# Side-chain swaps in a nanobody against a Pseudarthrobacter carrier domain

The target was a carrier domain-containing protein from Pseudarthrobacter, possibly just one domain of it.

Target sequence: MNATTSHAAHVSWLTTRVSGMLDVDPTELDADLPLAELGLSSLQAVELAGDLEDRLGRAVDPTVVYDHPTIAALADFAVST

Starting nanobody, numbered sequentially along the chain: QVKLEESGGGSVQAGGSLRLSCAASGHIPEAGIMGWFRQVPGKEREGVARILAGTSRTWYADSVRDRFTISQDNAKNTVYLQMNSLKLEDTAIYYCTLLLLTFGRPPSKEYVWGQGTQVTVSS

Modelled complex:
């Protein structure tokens, strides 16, 4: 991914990825709710961190979801200010 | 309760290779992450390479990507770090870690640390 990827693009991608992990319709996901409350497991949280690393093409700590526990917060992390 | 035993450190010329081993005694839960951090004196510890136990999912620091490889032997509760093309800046104390994760309220991260093994790269 290049430096022009927006917060909204990251939110959209994360929503799609999480909805696939949880086997739910993406429209059921609230980007501001904690992922644990949406039903994400510890294993899925670590897997999501790996997926985000692959998307960003740079190192992402495998525990990133523990520090940024919502889709919106992960998108904030992904744009890196 | 879980104990980590590291081995394989030492001195090597730049461009050389070393292989670290870390064996865990005790039970590793399904969401356990094993791997290595390193510390240069006067600096903070940094993550080097980690693997989600029982899977092929790995993480690497950008500074070691493509030079270091983490792998595991699940039957022995052991992970290995193959360090190739070693550089002077790889000189550090390398700590084996096991990270225990719960994704609850609050989410928690608990590290178990080995005693550390010195890796020294010389020109």
């Amino acid at each position: 991914m290049n430096a022009t990827t927006s917060h909204a693009a990251h939110v959209s991608w994360l929503t799609t990825r999480v909805s696939g992990m949880l086997d739910v319709d993406p429209t059921e996901l609230d980007a501001d709710l904690p992922l644990a409350e949406l039903g994400l497991s510890s294993l899925q949280a670590v897997e999501l961190a790996g997926d985000l690393e692959d998307r960003l093409g740079r190192a992402v700590d495998p525990t990133v979801v523990y520090d940024h526990p919502t889709i919106a917060a992960l998108a904030d992390f992904a744009v890196s200010t | 309760q879980v104990k980590l035993e590291e081995s394989g450190g030492g001195s090597v010329q730049a461009g050389g290779s070393l292989r670290l081993s870390c064996a865990a005694s005790g039970h590793i839960p399904e969401a356990g992450i094993m791997g290595w951090f390193r510390q240069v004196p006067g600096k903070e510890r940094e993550g080097v390479a980690r693997i989600l136990a029982g899977t092929s999912r790995t993480w690497y620091a950008d500074s070691v990507r493509d030079r270091f490889t983490i792998s595991q032997d699940n039957a022995k509760n052991t992970v290995y770090l193959q360090m190739n093309s070693l550089k002077l800046e790889d000189t550090a104390i390398y700590y084996c870690t096991l990270l225990l994760l719960t994704f609850g309220r609050p989410p928690s991260k608990e590290y178990v640390w080995g005693q550390g093994t010195q890796v020294t790269v010389s020109s």

Every structure and outcome here reflects a computer model's view of the interface, and none was measured in a laboratory.

## R50I+F103V

Following R50I+F103V, the complex was predicted to be less stable. In the starting nanobody, R50 in CDR2 formed a salt bridge with target D61 and lay against P62. F103 in CDR3 nestled among target L35, A36, L40, S41, S42, A45, V65 and Y66.

The variant could not be placed reliably. Isoleucine has no charge to offer an aspartate, and valine covers less surface than an aromatic ring, so either swap could have been responsible. The starting design remained the incumbent, the best so far.

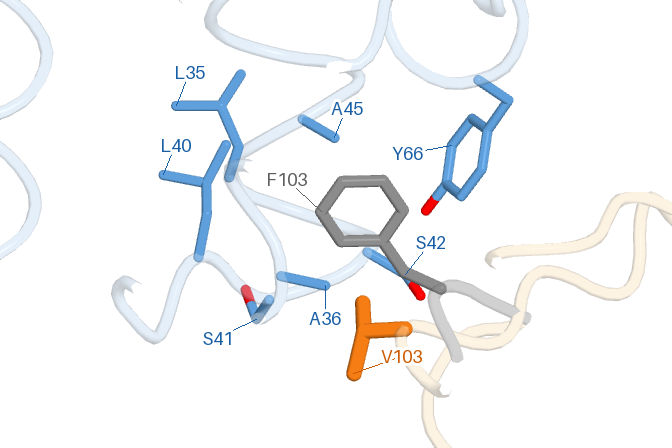
F103V beside target L35, A36, S42, A45 and Y66, with the old side chain gray, the new one orange and target residues blue. Dashes in these pictures mark polar contacts in a single prediction; the discussion ignores those that don't recur across predictions.

## I33V+T102F

Adding I33V+T102F was expected to leave binding about the same. I33 in CDR1 had rested on target V46 and P62, while T102 in CDR3 only grazed target S42 and Y66. Valine preserves the branched, nonpolar character of isoleucine, but without a dependable pose, the tolerance of a bulky ring at 102 went unexplained. Neither swap was kept.

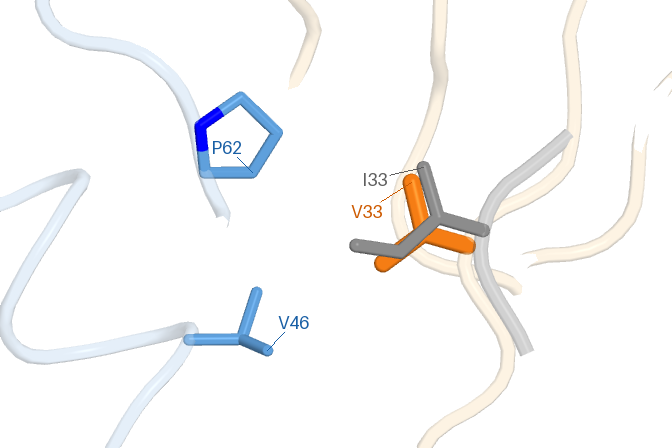
I33V with target V46 and P62.

## I33V+A53F+F103Y+K109P

Taken as a set, I33V+A53F+F103Y+K109P appeared to favor binding in the model, and this variant became the incumbent. V33 kept target V46 but lost P62, and position 53 in CDR2 made no lasting contact before or after. Y103 retained only target S41. In CDR3, P109 lay against target T63 and Y66 as lysine had, without the salt bridge to D67.

Elsewhere, binder L99 gained target T63 and binder P107 lost target Y66. These mostly reduced contacts did not explain the gain, although proline may have stiffened the loop in a useful shape.

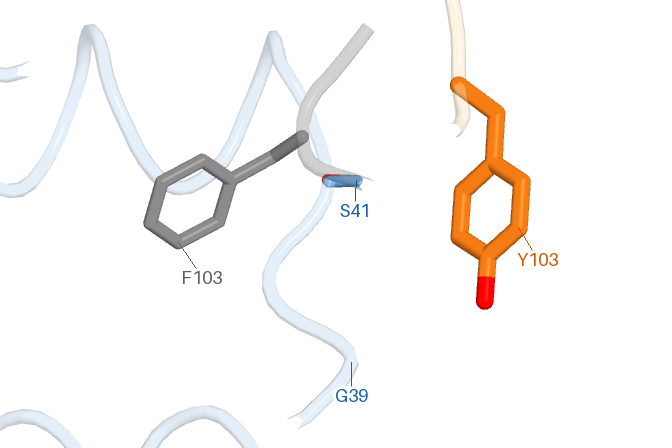
F103Y near target G39 and S41, with the earlier binder overlaid on the new pose.

## T58A+W59Y+R105G+Y111F

By the model's reckoning, T58A+W59Y+R105G+Y111F was a weaker binder than the incumbent, and it was dropped. W59 in CDR2 had covered target V46, D61 and P62. Its neighbor T58 and the CDR3 residues R105 and Y111 had merely brushed target E53, A36 and T63, respectively. Shrinking the tryptophan ring was a plausible cause, but the swaps came together and the new pose was uncertain.

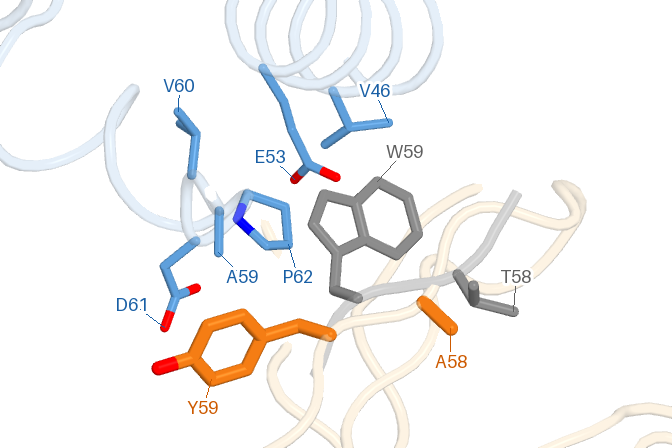
W59Y and T58A with target V46, E53, D61 and P62.

## V33N+L100D+L101E+Y103L

The V33N+L100D+L101E+Y103L variant was predicted to lose a great deal of affinity and was discarded. V33 had contacted target V46. In CDR3, L100 had skimmed target Y66, L101 had leaned on target S42 and L43, and Y103 had met target S41.

No clear pose emerged. Polar groups are costly to bury against nonpolar ones, and the added carboxylates may also have been repelled by this acidic target.

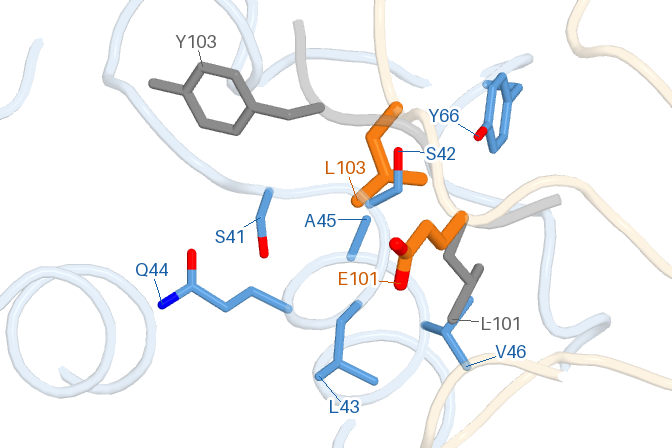
Y103L and L101E near target S41, S42, L43 and Y66, with the variant overlaid on the earlier pose.

## A31S+T102S

The computed affinity of A31S+T102S rose above the incumbent's, and both swaps were carried forward. Position 31 in CDR1 had no consistent target contact with either side chain. T102 had made a backbone hydrogen bond to target S42, whereas S102 hardly reached that residue. The contacts therefore offered no reason for the improvement.

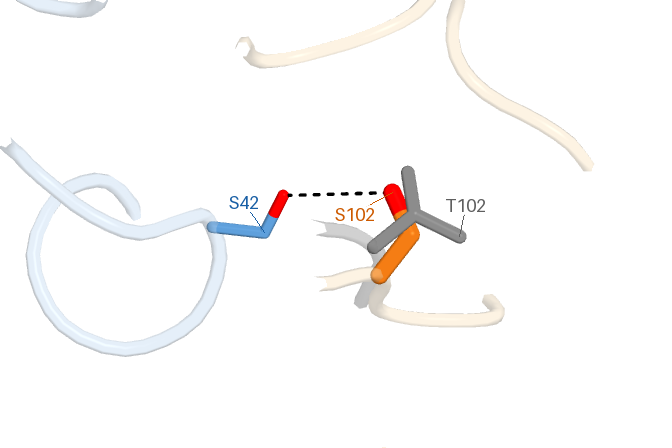
T102S beside target S42.

## Y103F+P106T

Following Y103F+P106T, the modelled complex was far more stable, making this variant the incumbent. Y103 had by now lacked any steady contact. F103 settled among target L35, A36, S42, A45, V65 and Y66, with backbone hydrogen bonds to S42 and Y66. Further along CDR3, P106 had rested on target A36 and Y66, while T106 only grazed Y66.

An aromatic ring suits this largely nonpolar pocket, and removing the proline may have cleared its way in. The two contributions could not be separated.

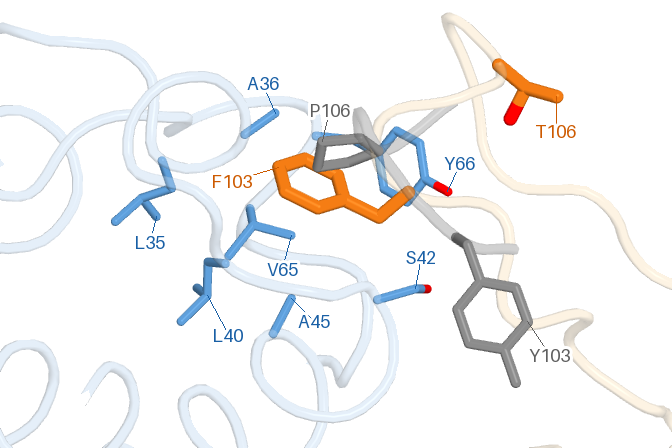
Y103F and P106T with target L35, A36, S42, V65 and Y66, the earlier binder overlaid on the new pose.

## F103W+G104M+S108L+Y111R

Adding F103W+G104M+S108L+Y111R, all in CDR3, was expected to make binding much weaker, so the incumbent stood. F103 had filled the pocket, while the others had made glancing contacts: G104 with target A36, S108 with target Y66, and Y111 with target D61 and T63. The variant had no trustworthy pose. Tryptophan may have been too large, or the loop may have needed glycine's backbone freedom.

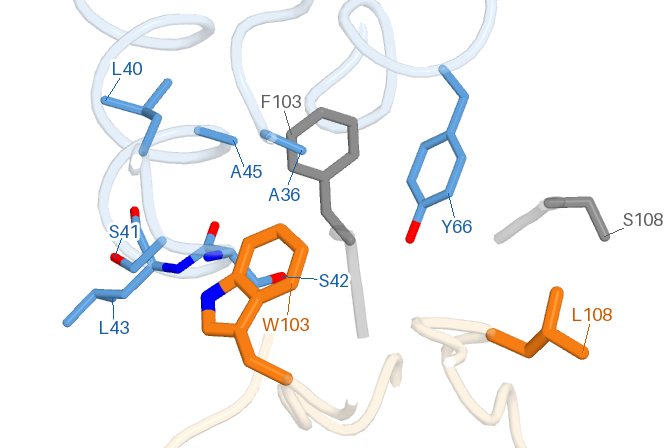
F103W and S108L near target A36, S42, A45 and Y66, with the variant overlaid on the earlier pose.

## G32A+P109K

Taken as a pair, G32A+P109K appeared to disfavor binding strongly in the prediction and was not kept. Position 32 in CDR1 made no steady contact either way. K109 still lay on target T63 and Y66 and restored the salt bridge to D67.

The surrounding contacts shifted, however. Binder L101 traded target L43 and V46 for Y66, binder F103 added target L40 and S41, and binder S102 lost its backbone hydrogen bond to target S42. Either swap may have disturbed the loops at a cost greater than a salt bridge could repay.

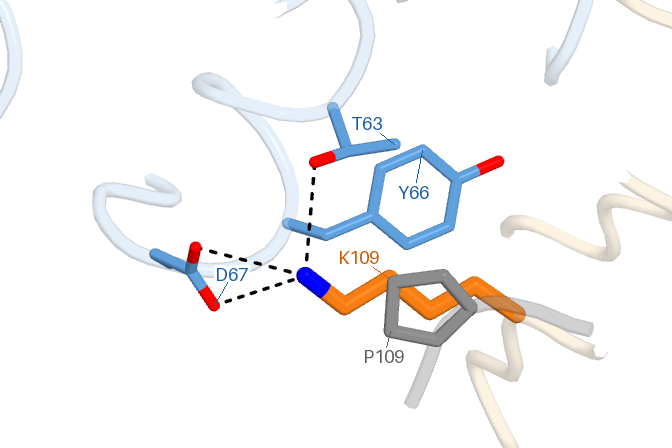
P109K with target T63, Y66 and D67.

## S102T+F103Y

By the model's reckoning, S102T+F103Y was a stronger binder than the incumbent and replaced it. Y103 gave up target L35 but kept the other pocket contacts and backbone bonds, and added a hydrogen bond to the backbone of target A36. T102 kept the backbone bond to target S42 while losing serine's hydrogen bond to target Y66. Binder L101 gained its own backbone bond to target S42.

Tyrosine's hydroxyl plausibly helped once the ring was seated. The same residue had stayed out of the pocket while position 106 was proline, which suggests that its value depended on the surrounding loop.

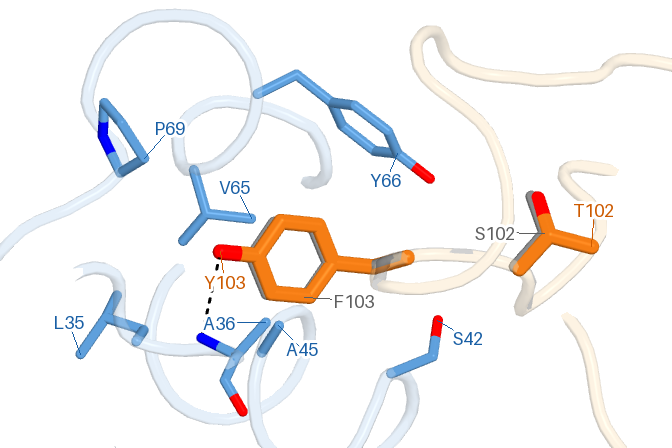
F103Y and S102T with target L35, A36, S42, V65 and Y66.

## Y103R+G104F

The Y103R+G104F variant was predicted to lose affinity sharply and was set aside. R103 left the pocket and scarcely touched target S42. F104 moved in, reaching target L35, A36, L40, S41, S42, A45, V65 and Y66 and making a backbone bond to S42, where glycine had only brushed A36. Binder framework residue D62 lost its packing against target R58.

Filling the pocket was apparently not enough. Supplying the ring from the next position may have strained the loop or shifted the nanobody.

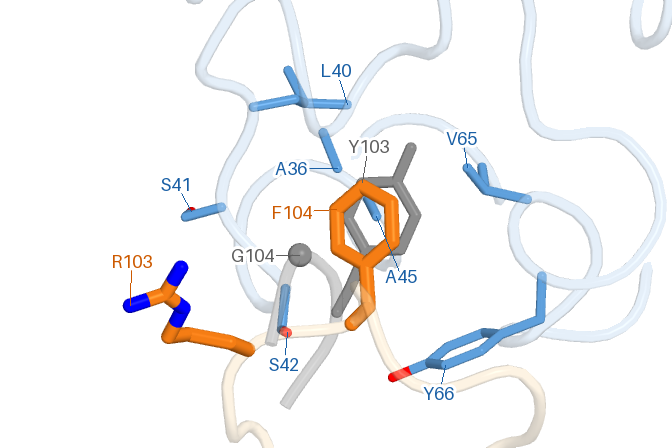
Y103R and G104F with target A36, S42, V65 and Y66, the earlier binder overlaid on the new pose.

## V33I+F53A+Y103F+P109I

The computed affinity of V33I+F53A+Y103F+P109I sank far below that of the incumbent, which stayed. I33 added target P62, position 53 still had no steady contact, and I109 kept target T63 and Y66. F103 touched more of the pocket but lacked tyrosine's hydrogen bonds to target A36, S42 and Y66.

Binder S31 gained target S42 and L43, and binder L101 gained target Y66. Meanwhile, binder D62 lost target R58 and A59, and binder L99 lost target T63. The extra packing seemingly could not offset these losses, though no single swap could be blamed.

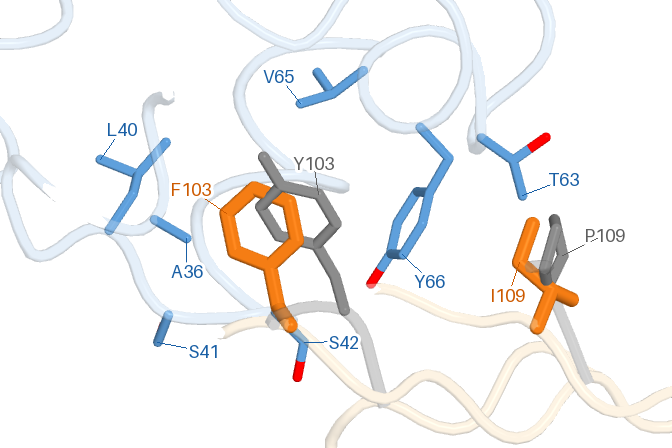
Y103F and P109I with target A36, S42, T63, V65 and Y66.

## W59I+L99Y+Y103W+P107V

Following W59I+L99Y+Y103W+P107V, the complex was predicted to be far less stable, and the swaps were dropped. W59 had spanned target V46, G50 and P62. In CDR3, L99 had met target T63, Y103 had occupied the pocket, and P107 had skimmed target Y66. The new pose was unresolved, but isoleucine lacks tryptophan's broad face, and tryptophan at 103 may have crowded the pocket.

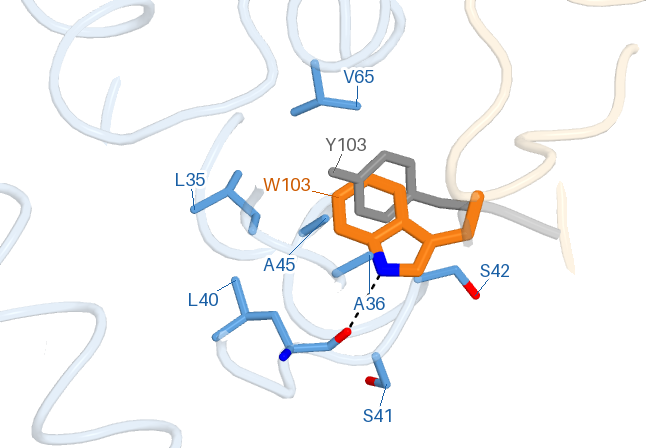
Y103W with target L35, A36, S42, A45 and V65.

## L99P+L101Y

Adding L99P+L101Y was expected to weaken binding greatly, leaving the incumbent in place. L99 had rested on target T63, and L101 on target L43 and V46, with a backbone bond to S42. The model found no convincing placement. Proline may have distorted the base of CDR3, or tyrosine may have fitted poorly against the target's helix.

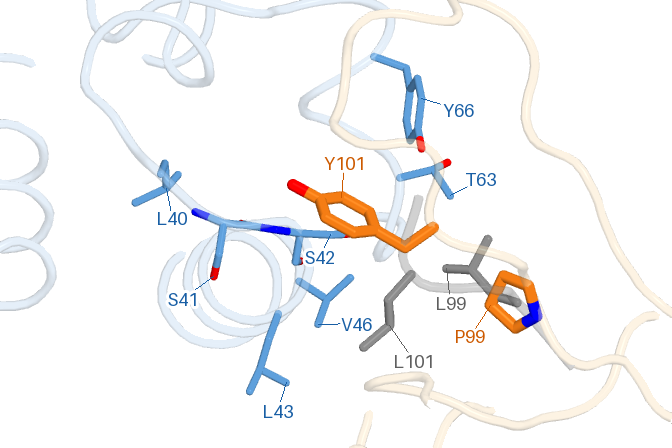
L101Y and L99P near target S42, L43, V46 and T63, with the variant overlaid on the earlier pose.

## L101M+G104R

Taken together, L101M+G104R appeared to disfavor modelled binding heavily, and neither swap was retained. M101 lay against target S42 and V46 but lost L43 and the backbone bond to S42. Binder T102 lost its bond to that serine too, while R104, like glycine, only grazed target A36. Either methionine's different shape or the loss of glycine may have pulled the loop out of hydrogen-bonding alignment.

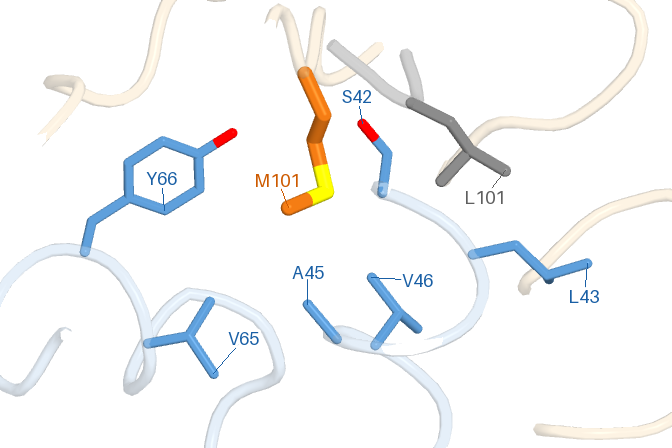
L101M with target S42, L43, V46 and Y66.

## W59Q+T102K

By the model's reckoning, W59Q+T102K was a much weaker binder than the incumbent and was discarded. W59 had covered target V46, G50 and P62, and T102 had made a backbone bond to target S42. No reliable pose was available. Glutamine would probably cover that nonpolar patch poorly, and a long, charged lysine may have unsettled the loop beside the pocket.

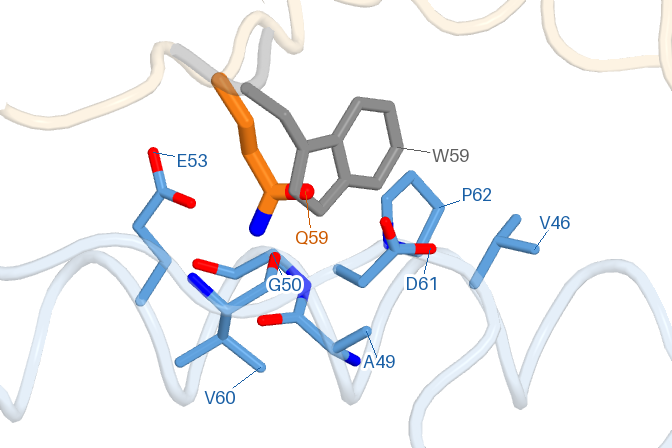
W59Q near target V46, G50, E53 and P62, with the variant overlaid on the earlier pose.

## The resulting design: A31S+I33V+A53F+F103Y+P106T+K109P

The best design overall was the incumbent established by S102T+F103Y, which was predicted to bind far better than the starting nanobody and had a confidently modelled interface.

Final sequence: QVKLEESGGGSVQAGGSLRLSCAASGHIPESGVMGWFRQVPGKEREGVARILFGTSRTWYADSVRDRFTISQDNAKNTVYLQMNSLKLEDTAIYYCTLLLLTYGRTPSPEYVWGQGTQVTVSS

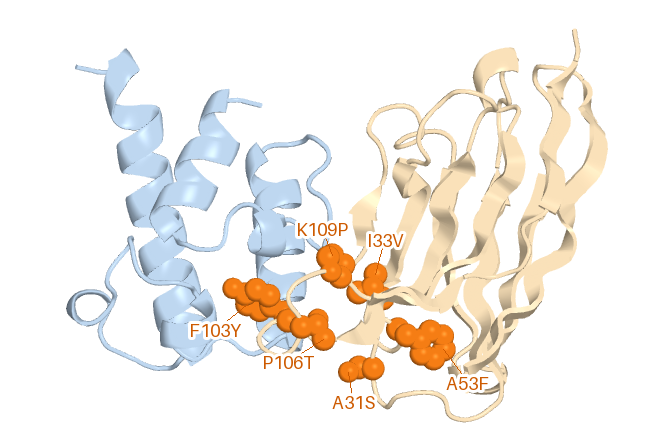
The whole final complex, with the target pale blue, the binder pale orange and the side chains that differ from the start as orange spheres.

## What this target wants from a binder

The predictions favored tyrosine or phenylalanine at binder position 103, seated among target A36, S42, A45, V65 and Y66. The best design used tyrosine, supported by backbone bonds from L101 and T102 to target S42. Its CDR3 also had leucine at 99, glycine at 104, threonine at 106 and proline at 109, although none was tested alone.

Around target L43, V46 and P62, the favored binder offered nonpolar V33, L52 and a broad W59 ring. Its arginines matched the target's acids: R50 with D61, R57 with D51 and D54, and framework R65 with E53. Framework Y60 and D62 added hydrogen bonds to target E53 and A59, respectively.

The predictions disfavored variants that put aliphatic residues, arginine or tryptophan at binder position 103, enlarged G104, or replaced R50, W59, L99, L101 or P109. These swaps always came with others, so each warning is an inference. Added packing or a new salt bridge did not rescue variants that lost CDR3 backbone bonds to target S42.